A nanobody against UPF0250 protein KA049_00085

The starting design is a nanobody that sits against the strands and neighbouring loops of UPF0250 protein KA049_00085, from Betaproteobacteria, using CDR2, CDR3 and part of its framework. All structures, and the direction of every change in binding, are computational predictions that no measurement has confirmed.

Target sequence: MTTPNNPPSALEELMEFPCDFNLKVMGYNQPELVSEVCAIIAANCSDFDPEGNVTTRASSSAKYVALTVMMRAESKAQLDVIYQALHNHPLVKITL

Starting nanobody: QVQLQESGGGLVQAGGSLRLSCAAAGRTISDFSIGWFRQAPGKEREFVGTMFDDDDFPYYADSVKGRFIISRDNAKNTVYLQMNSLKPEDTAVYYCAARGGDGGFAASFDYWGQGTQVTVSS

The two are predicted to dock like this:
């Protein structure tokens, strides 16, 4: 048995920045989810405007909500910071 | 540590059905959220759907919603992907993955199977 291993995500290494990026997050269906996710992105993305750039879709049970956030990604390092913050957020279940 | 083994891939005609299995060893599969992913040659890995560890209702990518069904059989320690109404564009290597802890970028799923090939002929 090997250590945890993700097959290589070749596209991350092939991304050209800056680019438009659709960040997808799945979290608990609670009132604060969208605003707190957007706050994390806004803290790391200088021209982020949530108006018209966030779509949601509830799971069939409505226990979870999937957010798709359209943002301008400037670098892999920027995305890594955002993903780490989302990963640590108690309402976020899965990041993609 | 959990080990995942996909099985059930093969060649199938368009419009057909195929069921993939993701068998877990070492740990109880219901302790994890299980995701299905696929990767066609020369393309990025694509999310297919997930079964959350605390919800019996899966979430699906738009491209497969209504055609694919994820289910879990805890007695067999296995998650399934039932693929119906298959199209040539569904041709890919299919991976199951388990979320063992909170992940970061692409690392939300820490444990991956080796993949099983699905080929859909026209």
């Amino acid at each position: 048995m090997t250590t945890p291993n993700n097959p290589p995500s070749a596209l991350e290494e092939l991304m050209e920045f800056p680019c438009d990026f659709n960040l997808k997050v799945m979290g608990y269906n609670q009132p604060e989810l969208v605003s707190e996710v957007c706050a994390i992105i806004a803290a790391n993305c200088s021209d982020f405007d949530p108006e018209g750039n966030v779509t949601t879709r509830a799971s069939s049970s409505a226990k979870y909500v999937a957010l798709t956030v359209m943002m301008r990604a400037e670098s892999k390092a920027q995305l890594d910071v955002i993903y780490q913050a989302l990963h640590n957020h108690p309402l976020v279940k899965i990041t993609l | 540590q959990v080990q995942l083994q996909e099985s059930g891939g093969g060649l199938v005609q368009a419009g057909g059905s195929l069921r993939l299995s993701c068998a877990a060893a070492g740990r109880t599969i219901s302790d994890f959220s299980i995701g299905w992913f696929r990767q066609a040659p020369g393309k990025e890995r694509e999310f297919v759907g997930t079964m959350f560890d605390d919800d019996d209702f899966p979430y699906y990518a738009d491209s497969v919603k209504g055609r694919f069904i994820i289910s879990r059989d805890n007695a067999k320690n296995t998650v399934y992907l039932q693929m119906n109404s298959l199209k040539p564009e569904d041709t890919a290597v299919y991976y199951c993955a388990a979320r063992g802890g909170d992940g970061g970028f692409a690392a939300s799923f820490d444990y991956w199977g080796q993949g099983t090939q699905v080929t859909v002929s026209s």

Numbering is sequential along each chain, not by an antibody scheme. The binder's Phe37, Phe47, Phe52 and Phe109 cover a hydrophobic patch formed by the target's Met26, Ile94 and Leu96, while binder aspartates pair with the target's Arg57, Lys63 and Lys93. Each trial mutates the working design, the best so far, and is compared with it. Mutated residues are always the binder's, and the residues they contact are the target's.

1. Problem: What comes of mutating aspartate 53 to serine, aspartate 102 to asparagine and phenylalanine 105 to tyrosine? Asp53 forms a salt bridge with Lys93, Asp102 grazes His87, and Phe105 rests on Glu12 and Tyr83. Solution: The set is expected to reduce affinity and is dropped. Ser53 only brushes Lys93, Asn102 still grazes His87, and Tyr105 finds no steady partner. The lost salt bridge or lost packing could be responsible.

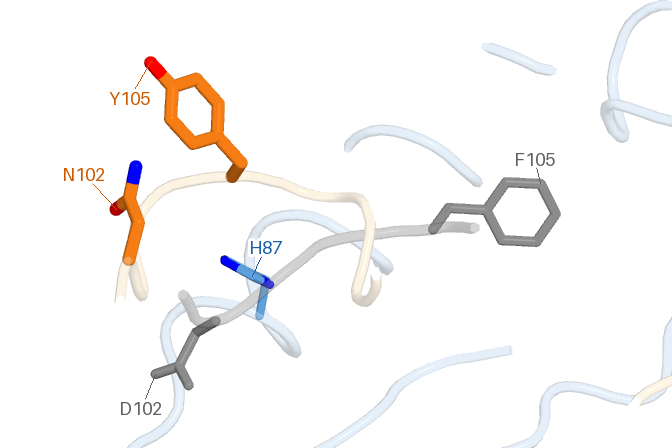
Positions 105 and 102 near target His87, with old side chains gray, new ones orange and target residues blue. In every panel, a dashed line is a polar contact in that particular model; the discussion ignores those that don't recur across predictions.

2. Problem: How does the design take arginine 99 to histidine, phenylalanine 105 to leucine and phenylalanine 109 to tyrosine? Arg99 hydrogen-bonds to the Lys93 backbone, Phe105 meets Glu12 and Tyr83, and Phe109 covers Ile94 and Leu96. Solution: These mutations are expected to reduce affinity sharply. No reliable pose emerges, so contacts cannot explain the loss, though a hydroxyl at 109 may suit the hydrophobic patch poorly.

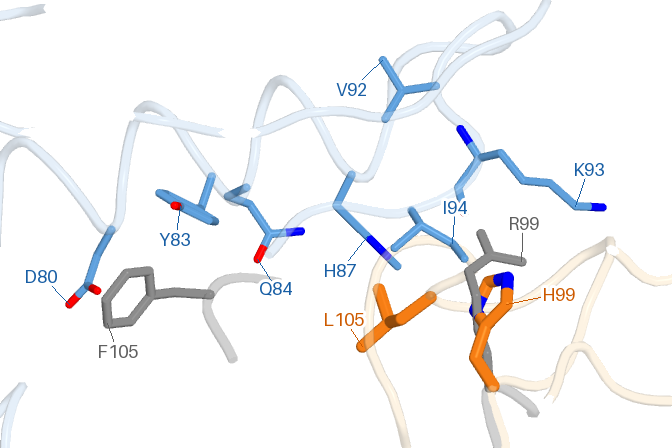
Leu105 and His99 overlaid on the earlier pose, near target Tyr83, His87 and Lys93.

3. Problem: What about phenylalanine 52 to leucine, aspartate 55 to glutamate and glycine 104 to alanine? Phe52 nestles among Met26, Tyr64, Lys93 and Ile94. Asp55 hydrogen-bonds to Ser61 and touches Lys63 and Tyr64, while Gly104 skims Tyr83 and His87. Solution: Predicted affinity falls steeply. The binder cannot be placed with confidence; leucine may fill less of the space the ring occupies.

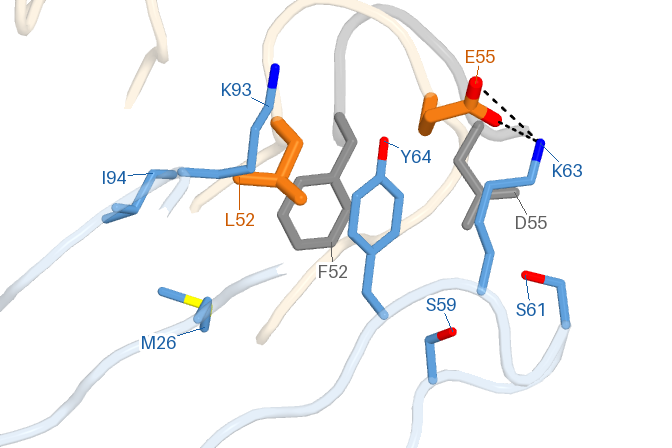
Leu52 and Glu55 with target Met26, Ser61, Tyr64 and Ile94.

4. Problem: What follows from phenylalanine 57 to aspartate, arginine 99 to alanine and serine 108 to tyrosine? Phe57 leans on Ser61, while Arg99 and Ser108 hydrogen-bond to the backbones of Lys93 and Thr95, respectively. Solution: The combination is expected to enhance affinity greatly and becomes the working design. In a shifted pose, Asp57 hydrogen-bonds to Ser59 and the backbones of Ser60, Ser61 and Lys63. Tyr108 lies against Tyr83 and His87, and Ala99 has no steady contact. A carboxylate plausibly suits this loop's hydroxyl and amide groups better than a ring, though no mutation is isolated.

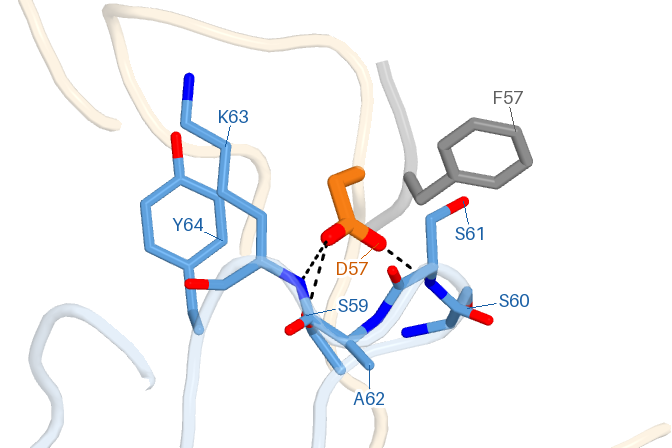
Phenylalanine 57 to aspartate beside the target's Ser59 to Tyr64.

5. Problem: What does proline 58 to threonine do alone? Pro58 hydrogen-bonds to Ser60 through its backbone. Solution: It is expected to enhance affinity and is carried forward. Thr58 keeps the backbone bonds and adds a side-chain hydrogen bond to Ser60, while neighbouring Asp57 gains one to Ser61. The small hydroxyl-bearing residue probably fastens the two loops together more firmly.

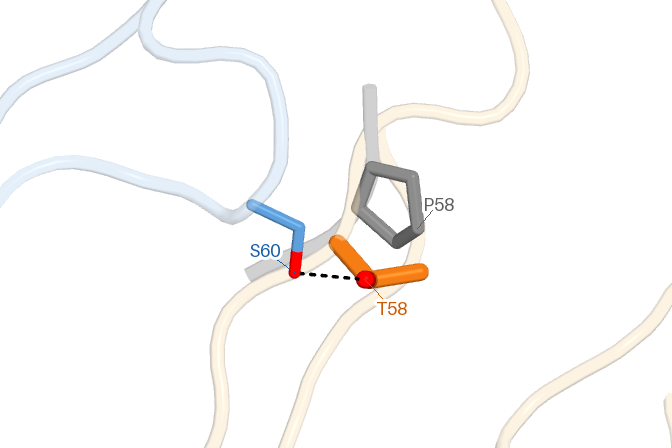
Proline 58 to threonine beside target Ser60.

6. Problem: What happens with aspartate 57 to lysine, threonine 58 to valine and tyrosine 108 to phenylalanine? Asp57 and Thr58 hydrogen-bond to the serine loop, Ser59 to Ser61, and Tyr108 touches His87. Solution: The trial is expected to reduce affinity greatly, and its pose is uncertain. Lysine cannot accept hydrogen bonds as aspartate does, and valine lacks threonine's hydroxyl, so the hold on the loop may be lost.

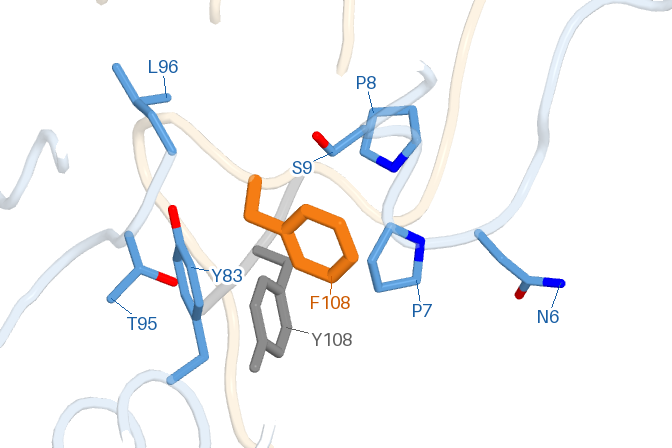
Phe108 overlaid on the earlier pose, near target Pro7, Tyr83 and Leu96.

7. Problem: What is the effect of isoleucine 29 to valine, phenylalanine 32 to tyrosine and aspartate 53 to serine? Only Asp53 has a steady partner, Lys93. Solution: Affinity is expected to stay about the same, and the working design stands. Both CDR1 residues remain out of steady contact, and Ser53 hydrogen-bonds to Lys93, perhaps compensating for the salt bridge.

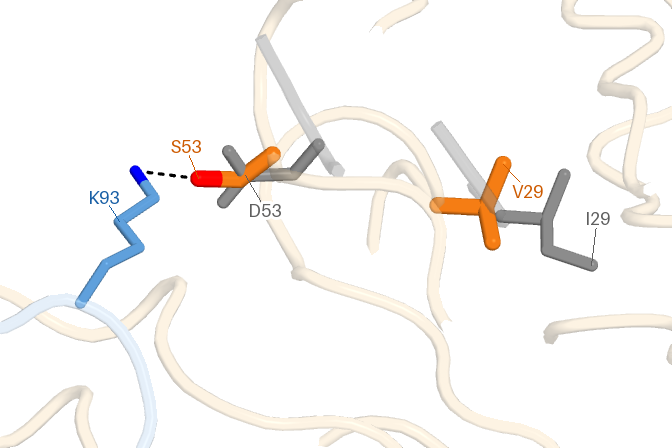
Ser53 and Val29, shown with target Lys93.

8. Problem: And aspartate 53 to serine by itself, at the residue salt-bridged to Lys93? Solution: Predicted affinity is again essentially unchanged, and aspartate stays. Ser53 hydrogen-bonds to the lysine, suggesting that a neutral polar partner suffices in this design.

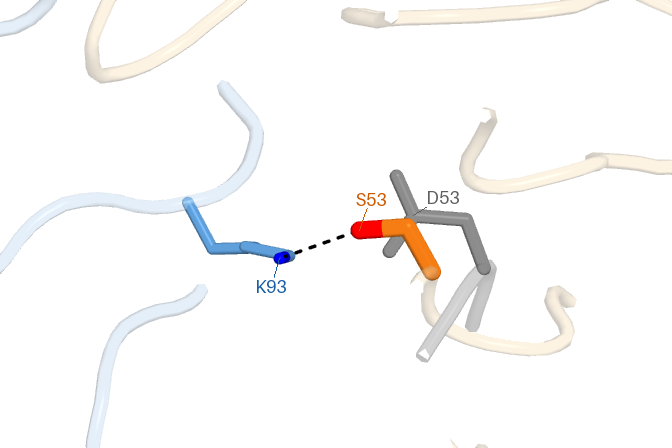
Aspartate 53 to serine beside target Lys93.

9. Problem: How does phenylalanine 105 to tyrosine fare alone? Phe105 now only grazes His87. Solution: No real change in affinity is expected, and the mutation is not kept. Tyr105 settles against Asn88 and Pro90, but these contacts apparently add little.

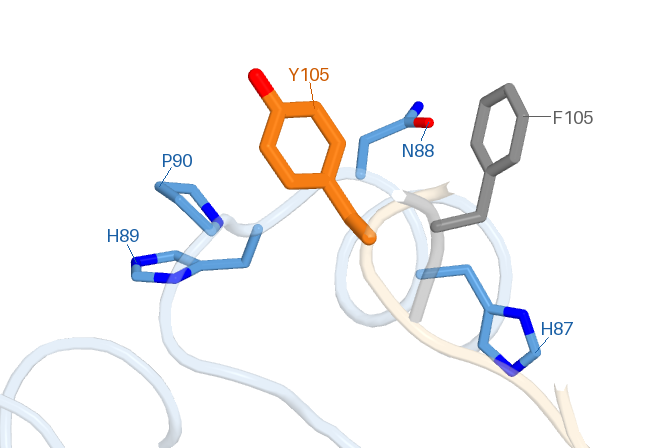
Phenylalanine 105 to tyrosine near target His87, Asn88 and Pro90.

10. Problem: What results from aspartate 102 to asparagine, alanine 107 to lysine and tyrosine 111 to isoleucine? Ala107 makes backbone hydrogen bonds with Lys93 and Thr95; the others lack steady contacts. Solution: Together they are expected to enhance affinity and form the new working design. Lys107 retains backbone bonding to Thr95, lies along His87, Val92 and Lys93, and hydrogen-bonds to the backbones of His87, His89 and Val92. Its amine may suit carbonyls exposed where the target's helix ends. Asn102 and Ile111 make no steady contact, so lysine is a plausible but unisolated contributor.

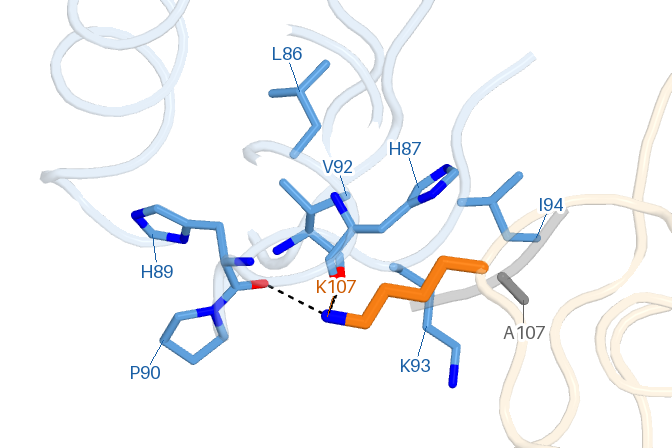
Alanine 107 to lysine among target His87, His89, Val92 and Lys93.

11. Problem: What of phenylalanine 52 to valine, phenylalanine 109 to leucine and isoleucine 111 to phenylalanine? Both original rings cover Ile94, with Phe52 also reaching Met26, Tyr64 and Lys93, and Phe109 reaching Leu96. Ile111 has no steady partner. Solution: A large drop in affinity is predicted. The pose shifts, Val52 retains only Tyr64 and Lys93, Leu109 just brushes Pro8, and Phe111 stays unengaged. The hydrophobic patch is probably left poorly covered.

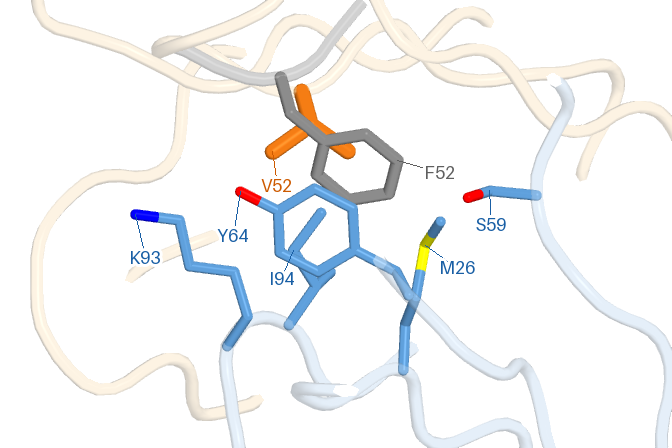
Phenylalanine 52 to valine with target Met26, Tyr64, Lys93 and Ile94.

12. Problem: Does it matter if asparagine 102, which lacks steady contacts, returns to aspartate? Solution: Affinity is expected to hold roughly level, and asparagine stays. Asp102 is equally unengaged, which suggests that the gain in trial 10 comes from position 107, position 111 or both.

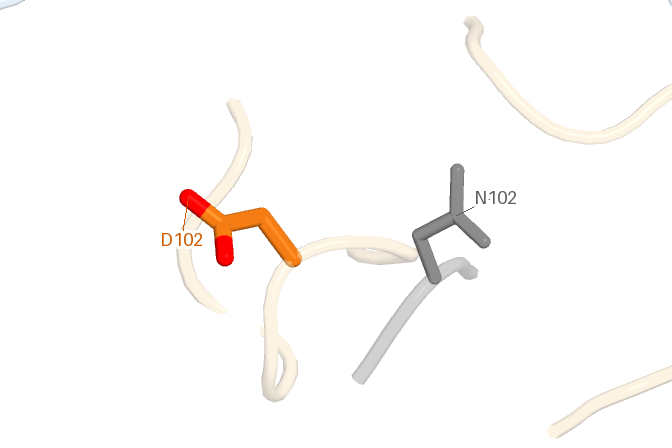
Asparagine 102 to aspartate, with no target residue close enough to draw.

13. Problem: What do serine 33 to proline, phenylalanine 109 to isoleucine and isoleucine 111 to asparagine bring? Ser33 skims Lys93 and Ile94, Phe109 covers Ile94 and Leu96, and Ile111 has no steady contact. Solution: They are expected to reduce affinity markedly. In an altered pose, Pro33 presses on Lys93 and Ile94, but neither Ile109 nor Asn111 holds the target. Hydrophobicity alone may not replace the ring's reach at 109.

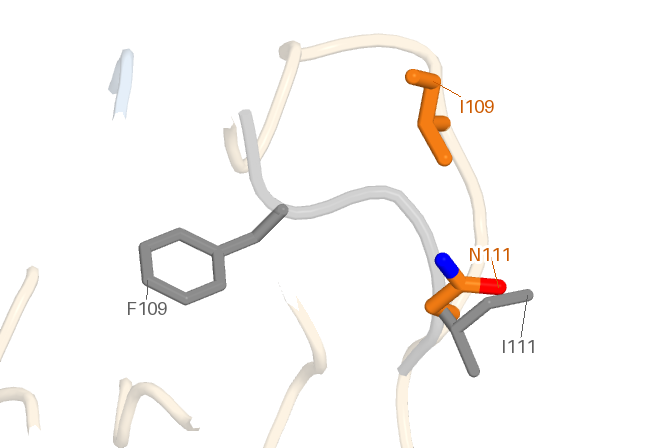
Ile109 and Asn111, with no target residue close enough to draw.

14. Problem: How does the design respond to serine 33 to phenylalanine, threonine 50 to aspartate and threonine 58 to asparagine? Ser33 grazes Lys93 and Ile94, Thr50 touches Met26, and Thr58 hydrogen-bonds to Ser60. Solution: Much weaker binding is predicted, with no dependable pose. A charge against Met26 or crowding at 33 could be the cause.

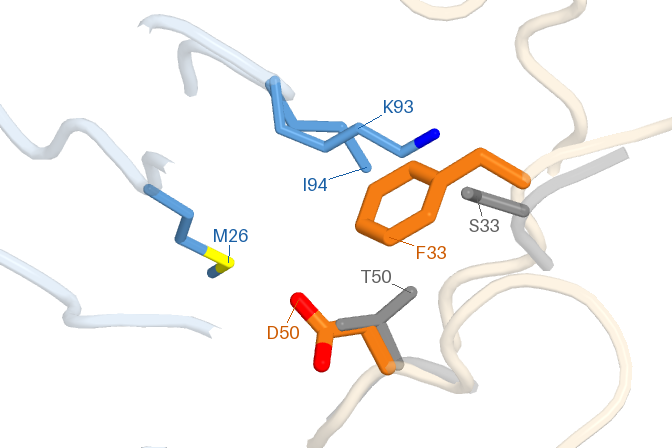
Asp50 and Phe33 overlaid on the earlier pose, near target Met26, Lys93 and Ile94.

15. Problem: What about aspartate 54 to asparagine, tyrosine 59 to threonine and aspartate 110 to methionine? Asp54 pairs with Lys63 and Lys93 and hydrogen-bonds to Tyr64. Tyr59 spans Met26, Arg57, Ser59 and Ala66, hydrogen-bonding to Arg57, while Asp110 brushes Asn5. Solution: This set is expected to reduce affinity greatly. The binder shifts, Asn54 and Met110 lack steady contacts, and Thr59 keeps only Met26. Losing both the charge pairing and the broad ring probably matters.

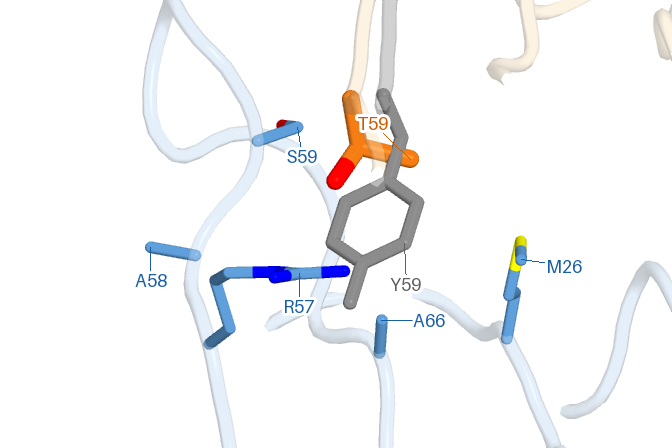
Tyrosine 59 to threonine with target Met26, Arg57, Ser59 and Ala66.

16. Problem: What comes of serine 33 to tryptophan, phenylalanine 52 to histidine and aspartate 57 to arginine? Ser33 lies near Lys93 and Ile94, Phe52 covers the hydrophobic patch, and Asp57 holds the serine loop. Solution: Predicted affinity drops heavily, and no trustworthy pose remains. Arginine, like lysine, may be unable to replace aspartate's hydrogen bonds, and histidine is more polar than the ring it replaces.

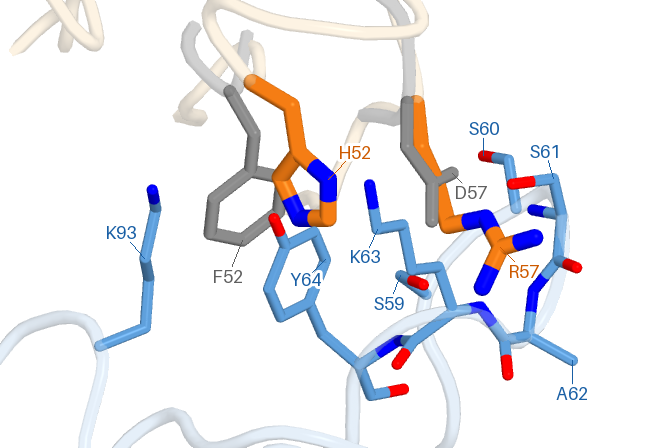
Arg57 and His52 overlaid on the earlier pose, near target Ser59 to Tyr64 and Lys93.

17. Problem: What follows from phenylalanine 52 to tyrosine, aspartate 54 to glycine and aspartate 110 to tryptophan? Phe52 meets Met26, Tyr64, Lys93 and Ile94, Asp54 engages Lys63, Lys93 and Tyr64, and Asp110 skims Asn5. Solution: The mutations are expected to reduce affinity substantially. The pose moves, Tyr52 keeps all its partners but Lys93, and Trp110 reaches Ile94 and Leu96. Gly54 holds nothing steadily, so the lost salt bridges may outweigh the added packing.

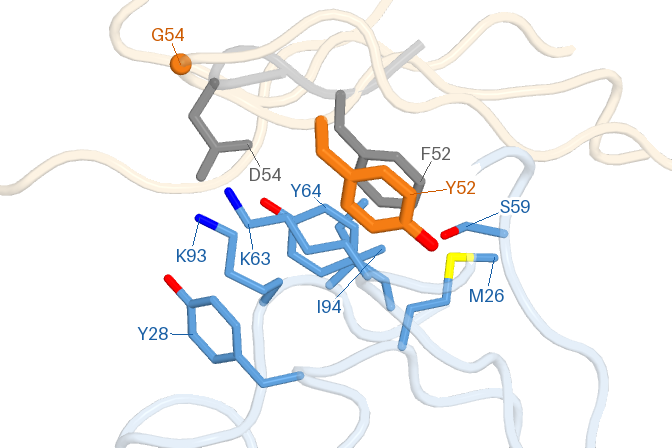
Tyr52 and Gly54 with target Met26, Lys63, Tyr64 and Lys93.

18. Problem: How do phenylalanine 52 to aspartate, aspartate 55 to phenylalanine and alanine 99 to serine fare? Phe52 sits on the hydrophobic patch, Asp55 touches Lys63, and Ala99 grazes Ile94. Solution: A severe loss of affinity is expected. The pose is unresolved, but burying a carboxylate near Met26 and Ile94 would likely be costly.

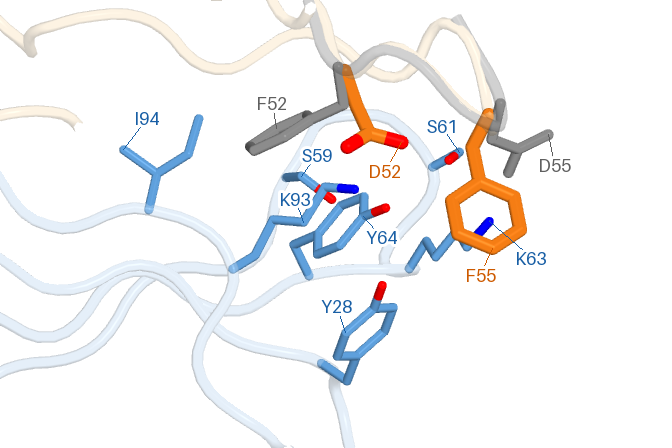
Asp52 and Phe55 overlaid on the earlier pose, near target Lys63, Tyr64 and Ile94.

19. Problem: What happens with phenylalanine 52 to serine, threonine 58 to histidine and tyrosine 59 to isoleucine? Phe52 covers Met26 and Ile94, Thr58 hydrogen-bonds to Ser60, and Tyr59 lies across the strands, hydrogen-bonding to Arg57. Solution: The trial is expected to reduce affinity greatly. Ser52 merely brushes Tyr64 and Lys93, His58 keeps only backbone bonds, and Ile59 preserves the packing without the hydrogen bond. All three losses may contribute.

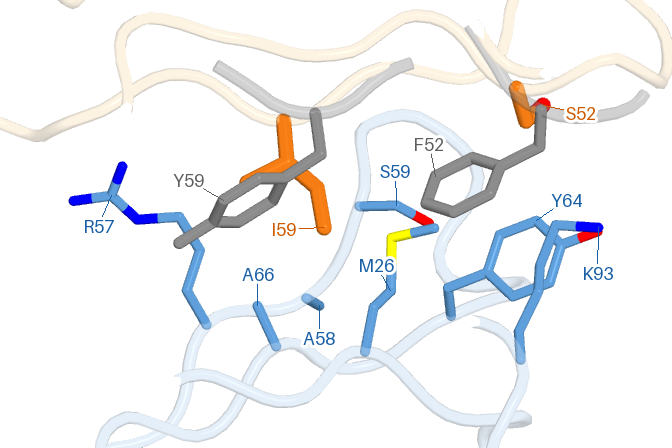
Ile59 and Ser52 with target Met26, Arg57, Tyr64 and Lys93.

The best design overall is that of trial 10, which carries the mutations of trials 4, 5 and 10. Its interface is modelled with confidence, and it is expected to enhance affinity greatly over the start.

Final nanobody: QVQLQESGGGLVQAGGSLRLSCAAAGRTISDFSIGWFRQAPGKEREFVGTMFDDDDDTYYADSVKGRFIISRDNAKNTVYLQMNSLKPEDTAVYYCAAAGGNGGFAKYFDIWGQGTQVTVSS

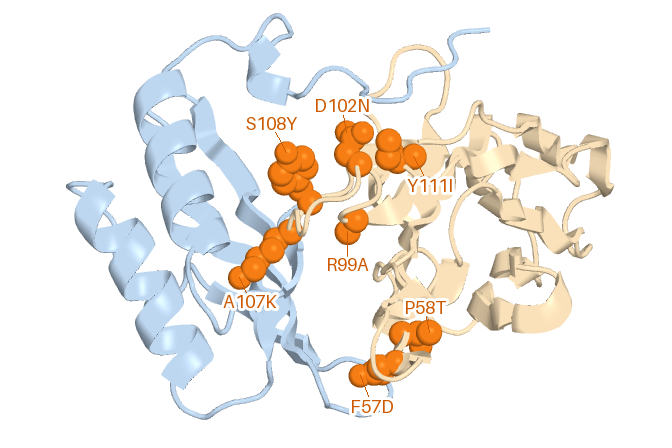
The final complex, target pale blue and binder pale orange, with side chains that differ from the start as orange spheres.

The predictions favor a binder that covers the target's Met26, Ile94 and Leu96 with phenylalanines, notably at 52 and 109, and lays Tyr59 across the neighbouring strands. Around that core, they favor binder Asp57 and Thr58 hydrogen-bonding to the target's serine loop, and binder Asp54 between target Lys63 and Lys93. They also favor designs with binder Lys107 reaching the backbone near target His87, and binder Tyr108 resting on that histidine. Binder positions 53, 102 and 105 tolerate the mutations tried singly.

The predictions disfavor replacing binder Phe52, Phe109 or Tyr59, a positive charge at 57, loss of the charge at 54, and bulky rings at 33. Each of these appears only alongside other mutations, so its individual cost remains an inference.